Antibody Fv variants against a thioredoxin domain-containing protein

The target is a thioredoxin domain-containing protein from leotiomyceta.

Target sequence (residues written without a prefix): MEEISDFPQYLKASNADGTHILEATAPWCSQCKAIAPFVEKLTKKYPEARFYNYNTDTALQIAQELGANQMPTFHIFKDGELKDSITGAHGKKLEEAVAKNYDGRVEDVE

Starting Fv (heavy chain H: and light chain L:, each numbered sequentially): VH: QITLKESGPTLVKPTQTLTLTCTVSGFPHSKGHINWIRQPPGKALEWLGVIAQAGNAYYNAAFMSRLTITKDNSKNQVVLTMNNMDPVDTATYYCARLQVTEELIALEYWGQGTLVTVSS VL: DIQMTQSPSSLSASVGDRVTITCKASQDSTILFAWYQQKPGKAPKLLIYDASSRHTGVPDRFSGSGYGTDFTFTISSLQPEDIATYFCQQMSAKIVTFGQGTKLEIK

Co-folded model of the target and the binder:
Amino acid sequence: MEEISDFPQYLKASNADGTHILEATAPWCSQCKAIAPFVEKLTKKYPEARFYNYNTDTALQIAQELGANQMPTFHIFKDGELKDSITGAHGKKLEEAVAKNYDGRVEDVE
Amino acid sequence: QITLKESGPTLVKPTQTLTLTCTVSGFPHSKGHINWIRQPPGKALEWLGVIAQAGNAYYNAAFMSRLTITKDNSKNQVVLTMNNMDPVDTATYYCARLQVTEELIALEYWGQGTLVTVSS
Amino acid sequence: DIQMTQSPSSLSASVGDRVTITCKASQDSTILFAWYQQKPGKAPKLLIYDASSRHTGVPDRFSGSGYGTDFTFTISSLQPEDIATYFCQQMSAKIVTFGQGTKLEIK
């Protein structure tokens, strides 16, 4: 999972082709820590998707751009378009949003 | 091939509300960061504001009290609304898209512009 | 609240002359800096991005330089087709500010 911190990094991530998931986080966020193992599983299950996080306390321009006032919040971009946002540590909703906006290989844990 | 086209030309009377539509074409980035810029005859470019692909809008402080920018992703359109028009608001209005690649971040794509005339 | 002071406001020069246009930002907060050419009746055309990088198809007589608050645009050998108004532009996060423009004429 990539950390991004400035507005040019955000622009490049959010405008790229493919599926890009941006997570609003903070070091003090207990819910962010609680969902982290689930997000890690998603990165392996959907390997052609790119996952990013940013610290809402320091990446102020990104947080303002996305309106991230609750952590965690996930924004799902597909081919340069915002497709969905998931507020809170809702793993099932997050996976549903990622899967809906993903056309790559799905890794099976069979 | 990204293209932008402003609606118009438009004649409005003083105090009326201006509504302009920017139609964006191009796969797959039909709704990126769309800026509105105007140019009074013979004068400098004035940035009015931007609507981001996430839907938040940001405005020039000089205009923010009477300016609204919205988007309709289903129609690939960005809408500028400007209240309480005055003859000094007579200008050519442009929409422009911020291009973002690994190498370049700049206002590369501009509409042809549309004349807005404010007179009695 | 960034202001861009562009100078000169107008300039008259001969074919073959070196032309220099400057822009000064009111504070050192510029993330992106660009130069545009605008011919009468047309939209601005991007010439230089990231302060010094020429956009595709822009002749190499056009160049830019600068950092911080001081930016310079140069035409090394003025050509008749370079008659236009030139604008600098900075971006600080999401806010865009243009210079006042420099109207360039041929003697």

All structures and binding outcomes here are computer predictions, not measurements.

The H:Q53P mutant looks, in the model, like neither a better nor a worse binder than the starting design, which remains the current lead. In CDR-H2, H:Q53 hydrogen-bonds to N15 and the backbone of S14 and G80, and rests against S14 and F77. Proline keeps no stable contact, but new packing of H:S30 on E81 and L:M91 on F7 may compensate.

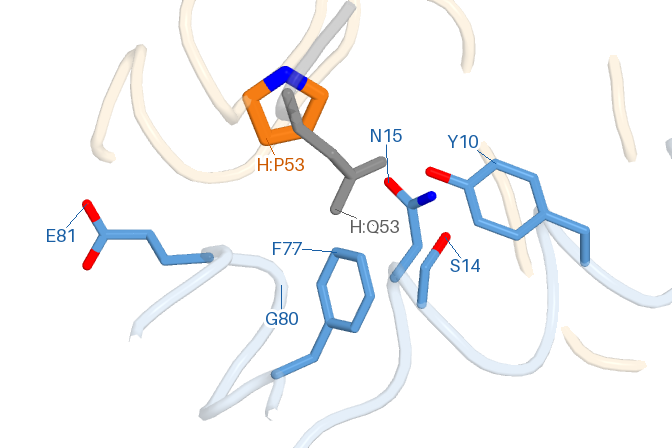
H:Q53P, with the old side chain in gray, the new one in orange, and target residues including S14, N15, F77 and G80 in blue. Here and below, any dashes link polar atoms that lie close in one sampled model; only those that persist from model to model count as bonds in the text.

The H:N56Y/H:R97S/H:L98V mutant is predicted to be a much weaker binder than the current lead. Beforehand, H:N56 in CDR-H2 hydrogen-bonds to the E65 backbone, while in CDR-H3 H:L98 grazes L11 and H:R97 has no lasting target contact. The mutant cannot be placed reliably on the target, and no single edit can be blamed.

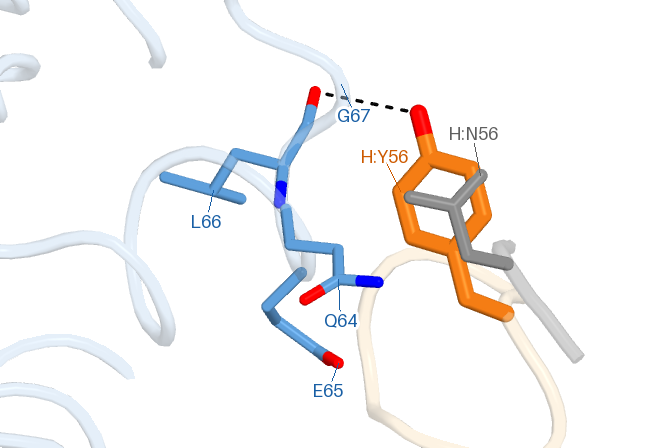
H:N56Y beside target residues Q64, E65, L66 and G67.

The sequence containing L:K94F is predicted to bind far more tightly and becomes the current lead. The CDR-L3 lysine lies against F7 and hydrogen-bonds to the Q61 backbone. Phenylalanine gives up that bond but packs against F7, L11 and E65, and H:N56 gains a hydrogen bond to E65. An aromatic ring probably suits the nonpolar helical surface at F7 and L11 better than a flexible, charged side chain.

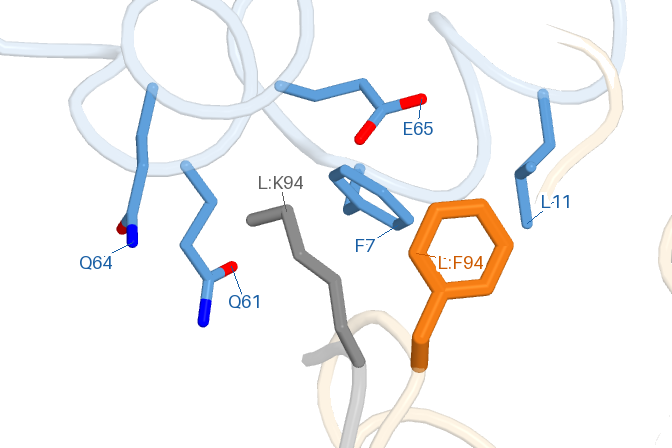
L:K94F with target residues F7, L11, Q61, Q64 and E65.

Mutant H:L98V is computed to be affinity-lowering. The leucine only brushes L11, and the shorter valine loses even that. So light a contact hardly explains the loss, and the leucine may also help to shape CDR-H3.

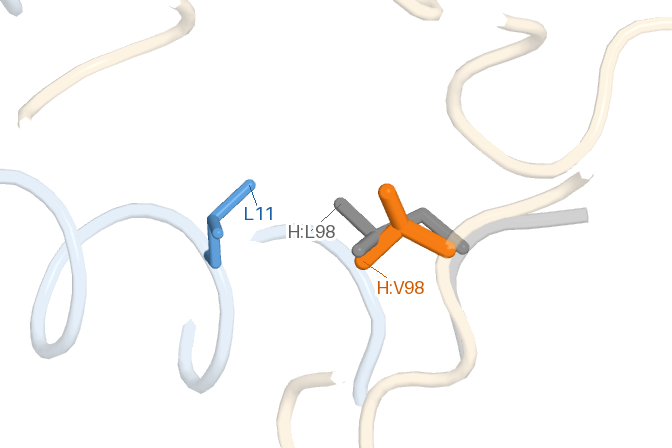
H:L98V near target residue L11.

For H:V100S, predicted binding shows a loss relative to the current lead. H:V100 in CDR-H3 sits against L11, K12 and N15. Serine retains L11 and N15 but not K12, and the backbone hydrogen bond from H:E102 to K12 disappears. A small polar group likely fills this site less well than valine's methyl groups.

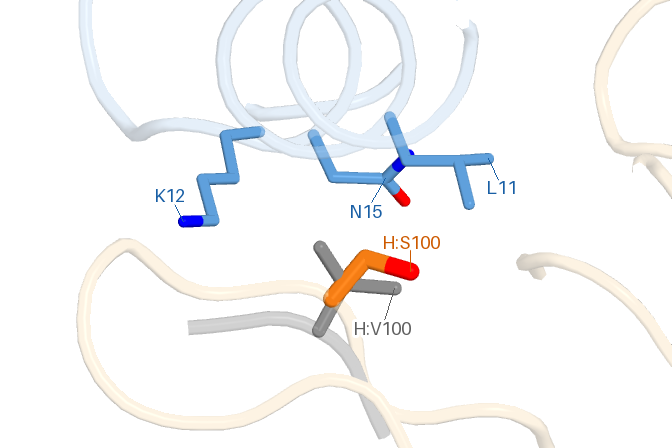
H:V100S with target residues L11, K12 and N15.

The H:Y58G/H:V100I/H:I105V mutant looks like a far worse binder than the current lead in the prediction. It removes the CDR-H2 tyrosine that hydrogen-bonds to E65, enlarges H:V100, and shortens H:I105, the CDR-H3 residue covering P8, L11 and K12. No dependable complex emerges, so the new contacts are unknown and the effects cannot be separated.

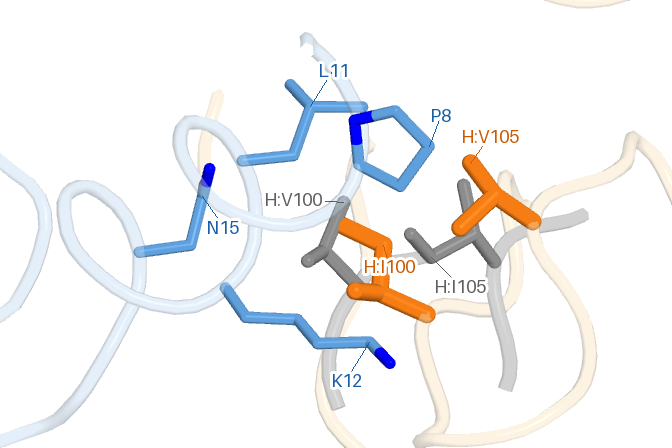
H:V100I and H:I105V with target residues P8, L11, K12 and N15.

The H:K31I mutant is about the same as the current lead in predicted binding and is not carried forward. H:K31 in CDR-H1 forms a salt bridge with E81 in the starting design but scarcely reaches it in the current lead, so there is probably little to lose when isoleucine makes no stable contact. Elsewhere, H:N56 loses a hydrogen bond to E65, while L:S92 gains one to Q61, H:Q53 packs against G80 and H:Y58 against E65.

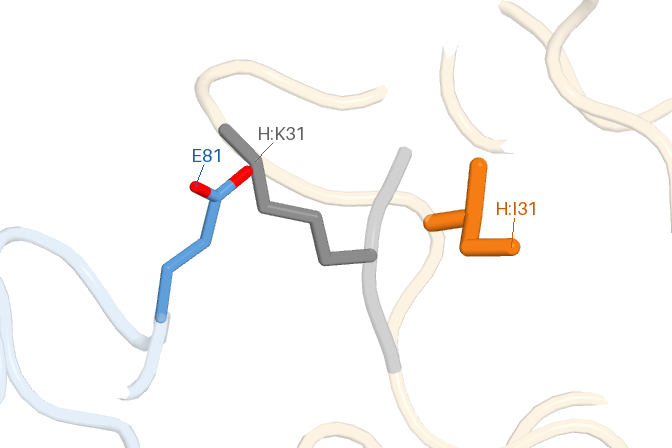
H:K31I near target residue E81.

The sequence containing H:N56W/H:Y58S/H:I105V is expected to bind far more loosely than the current lead. H:N56 and H:Y58 both hydrogen-bond to E65, and H:I105 lies along the helix bearing P8, L11 and K12. Disturbing polar and nonpolar contacts together is a plausible cause, but the modelled complex is too uncertain to show what the replacements do.

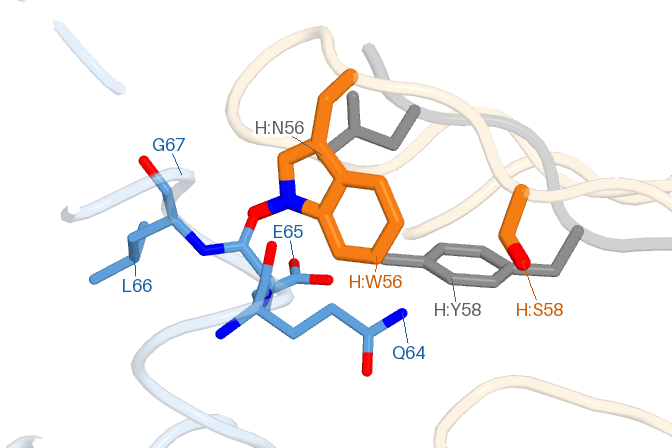
H:N56W and H:Y58S with target residues Q64, E65, L66 and G67.

Mutant H:Q53P, now made alongside L:K94F, is predicted to be strongly affinity-lowering. Glutamine's hydrogen bonds to S14, N15 and G80 give way to a glancing contact with E65. Bonds from H:H33 to N15, H:N56 to E65 and H:E102 to K12 also go, although H:H33 now bonds to E65, H:Y58 meets Q64 and L:M91 meets F7. The same edit is neutral in the starting design, so its cost appears to depend on the surrounding interface.

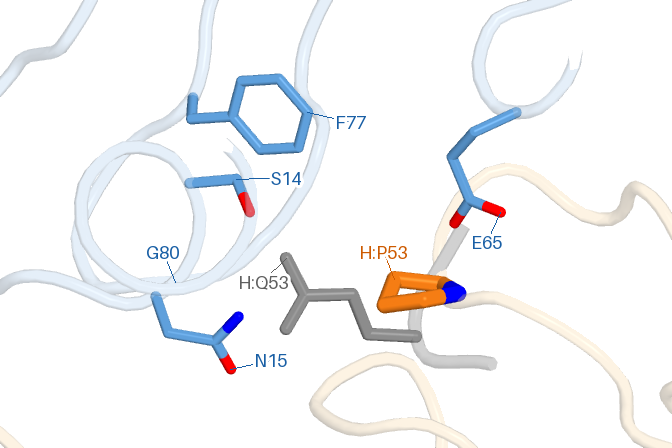
H:Q53P with target residues S14, N15, E65, F77 and G80.

For H:N56G, the computed result is a loss of binding relative to the current lead. Asparagine hydrogen-bonds to both the backbone and the side chain of E65, whereas glycine has no side chain to offer. H:Q53 also loses its bond to N15. New contacts of H:Q53 with G80 and L:S92 with Q61 apparently do not make up the difference.

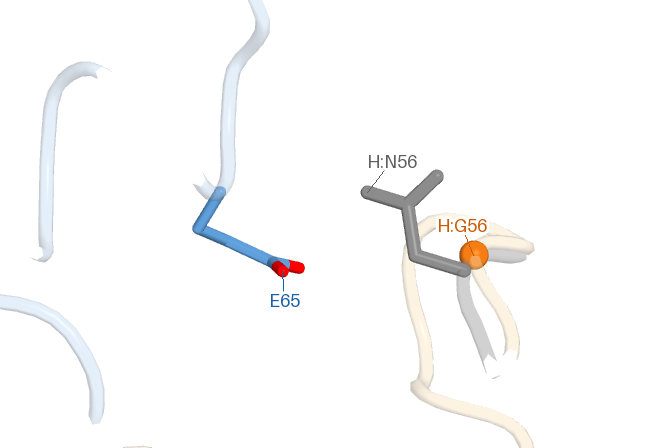
H:N56G beside target residue E65.

The H:I105Y mutant looks, as modelled, like a much worse binder than the current lead. Isoleucine packs against P8, L11 and K12, but tyrosine keeps only K12. Hydrogen bonds from H:N56 to E65 and H:E102 to K12 are lost, though H:Q53 gains contact with F77. The long, flat side chain probably cannot settle against the helix as compact isoleucine does.

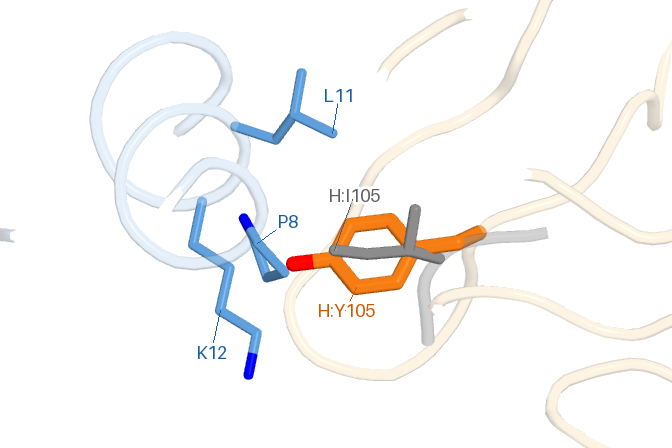
H:I105Y with target residues P8, L11 and K12.

The H:V100L mutant is a far weaker predicted binder than the current lead. Valine fits against L11, K12 and N15, while the leucine mutant yields no trustworthy arrangement to inspect. Since smaller, polar serine also loses ground, the site seems to require valine's size and branching as well as nonpolar character.

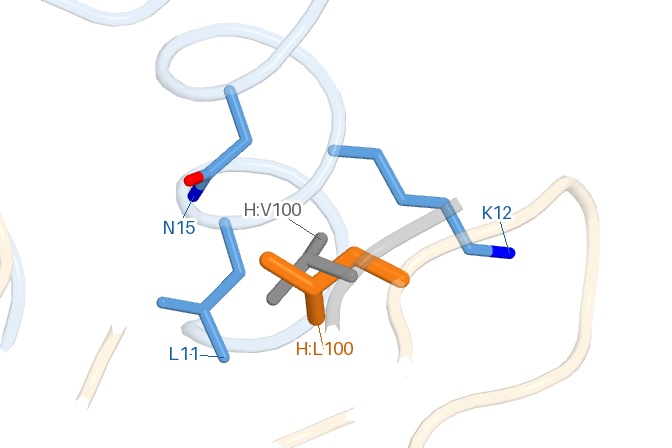
H:V100L with target residues L11, K12 and N15.

The sequence containing H:H33I/L:A93F/L:F94P is predicted to bind more loosely than the current lead. In CDR-H1, histidine's hydrogen bond to N15 becomes a faint isoleucine contact with L11 and N15. L:A93 packs against F7 and Q61, and its replacement keeps F7 while making a backbone hydrogen bond to Q61. L:P94 only skims Q61, giving up the ring's packing against F7, L11 and E65. That is a likely cost, though this mutant does not isolate it.

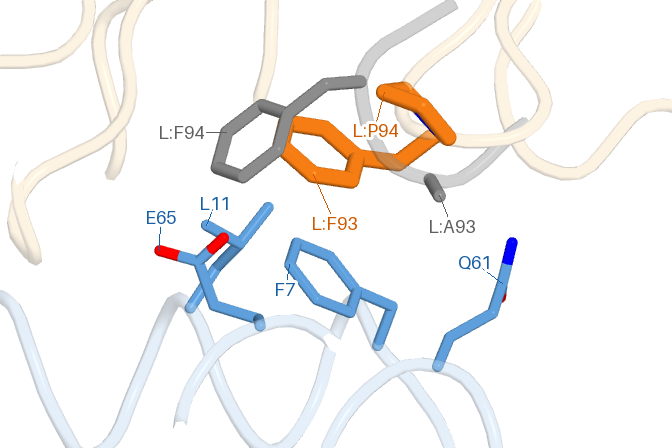
L:A93F and L:F94P with target residues F7, L11, Q61 and E65.

Mutant H:Q53N/L:S92Y/L:A93F is computed to be affinity-enhancing, and all three edits pass into the current lead. H:N53 keeps the bonds to the S14 and G80 backbone but not the one to N15, and neighboring H:A54 now packs against F77. In CDR-L3, L:Y92 only grazes Q61, as serine does, while L:F93 extends alanine's contact with F7 and Q61 to Q64 and E65. Broader ring packing or a closer CDR-H2 fit could each contribute.

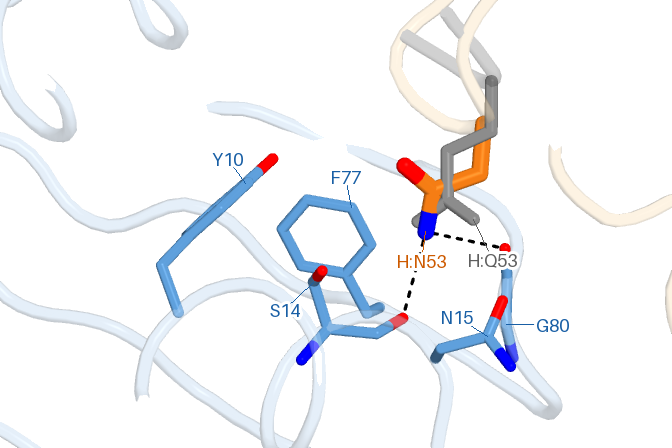
H:Q53N with target residues Y10, S14, N15, F77 and G80.

For H:A52G/H:N56F/L:Y92V, modelled binding shows a large loss against the current lead. The marginal contacts of H:A52 with E65 and L:Y92 with Q61 vanish, and H:A54 leaves F77. H:F56 merely brushes E65, and its ring cannot supply asparagine's hydrogen bonds. This agrees with the loss for H:N56G, although the other edits may share responsibility.

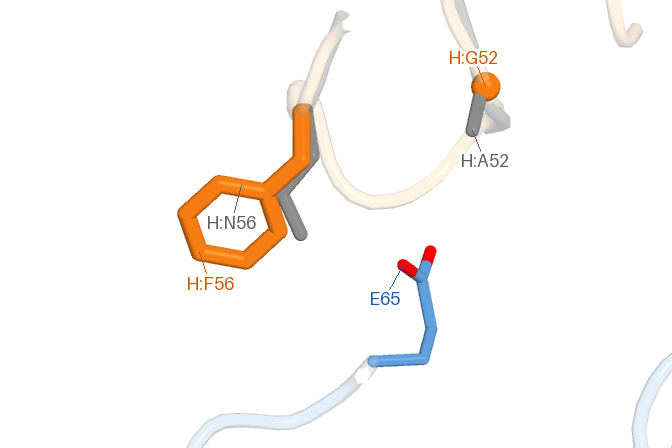
H:N56F and H:A52G beside target residue E65.

The H:H29I/H:E102Q/L:F93R mutant looks like a worse binder than the current lead in the model. H:I29 in CDR-H1 loses histidine's packing against D79, while H:Q102 preserves the backbone bond to K12. L:R93 still lies against F7, Q61 and Q64, adds a hydrogen bond to Q64 and forms a salt bridge with E65. H:S30 and H:K31 pick up E81 and D79, respectively, but contacts of H:N53 with S14, H:A54 with F77 and H:V100 with K12 are lost. Added polar contacts thus do not guarantee a predicted gain.

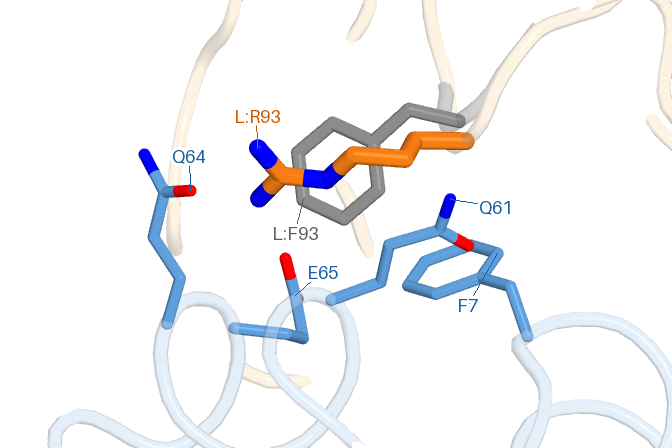
L:F93R with target residues F7, Q61, Q64 and E65.

The L:F94P mutant is predicted to be a much weaker binder than the current lead. Proline retains none of the packing against F7, L11 and E65. Adjacent L:F93 also stops packing against Q61, Q64 and E65, gaining only a backbone hydrogen bond to Q61. Proline probably alters the loop's shape in addition to removing the aromatic ring.

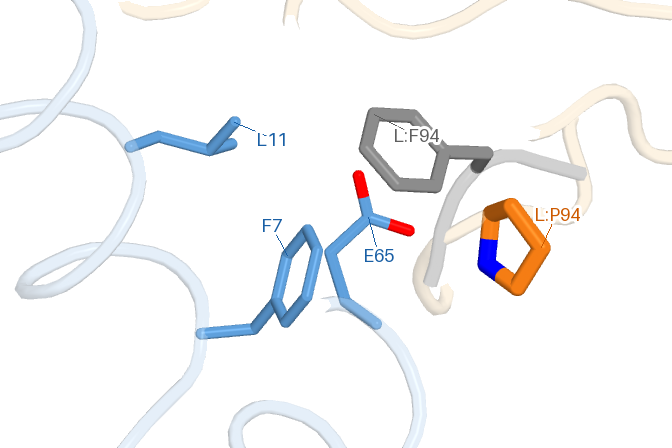
L:F94P with target residues F7, L11 and E65.

The sequence containing H:H33I as its only new edit is expected to bind more tightly and becomes the current lead. Histidine in this background packs against L11, whereas isoleucine lightly touches L11 and N15, and H:N53 gains a hydrogen bond to S14. The direct contacts do not explain the gain, which may come through CDR-H2. The earlier loss for H:H33I/L:A93F/L:F94P shows that a combination can fare badly while containing an edit that helps in another setting.

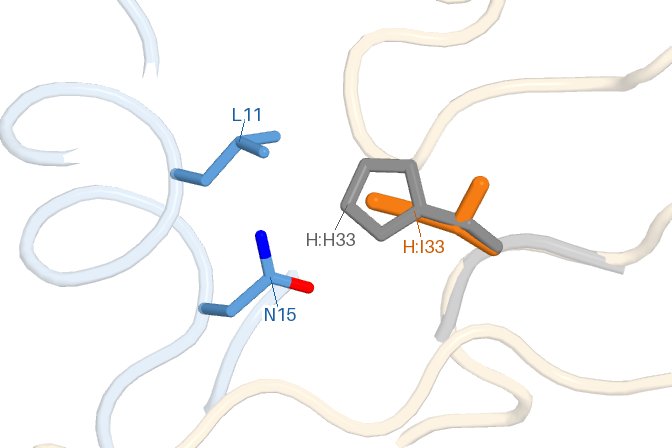
H:H33I with target residues L11 and N15.

The best design overall carries H:H33I/H:Q53N/L:S92Y/L:A93F/L:K94F. Its interface is modelled with confidence, and it is predicted to bind far better than the starting design.

Final sequence: VH: QITLKESGPTLVKPTQTLTLTCTVSGFPHSKGIINWIRQPPGKALEWLGVIANAGNAYYNAAFMSRLTITKDNSKNQVVLTMNNMDPVDTATYYCARLQVTEELIALEYWGQGTLVTVSS VL: DIQMTQSPSSLSASVGDRVTITCKASQDSTILFAWYQQKPGKAPKLLIYDASSRHTGVPDRFSGSGYGTDFTFTISSLQPEDIATYFCQQMYFFIVTFGQGTKLEIK

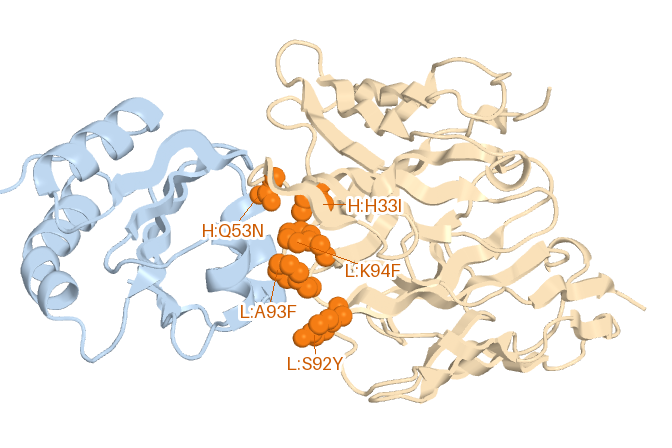
The whole final complex, with the target in pale blue, the binder in pale orange and side chains that differ from the start as orange spheres.

The predictions favor a binder that covers the target's helical surface at F7, P8, L11 and K12 with well-fitted nonpolar side chains. L:F94, spanning F7, L11 and E65, has the clearest support. L:F93 extends the packing to Q61 and Q64, although its benefit is not isolated. In CDR-H3, compact, branched H:V100 and H:I105 are preferred, with H:L98 retained and a backbone hydrogen bond from H:E102 to K12. Isoleucine is favored over histidine at H:33.

Around this patch, the predictions favor hydrogen-bonding side chains: H:N56 and H:Y58 toward E65, and an amide at H:53 toward S14 and G80, beside H:A54 on F77. H:31 tolerates isoleucine. The changes to avoid are proline or lysine at L:94, proline at H:53 once L:F94 is present, serine or leucine at H:100, tyrosine at H:105, valine at H:98, and loss of the asparagine at H:56.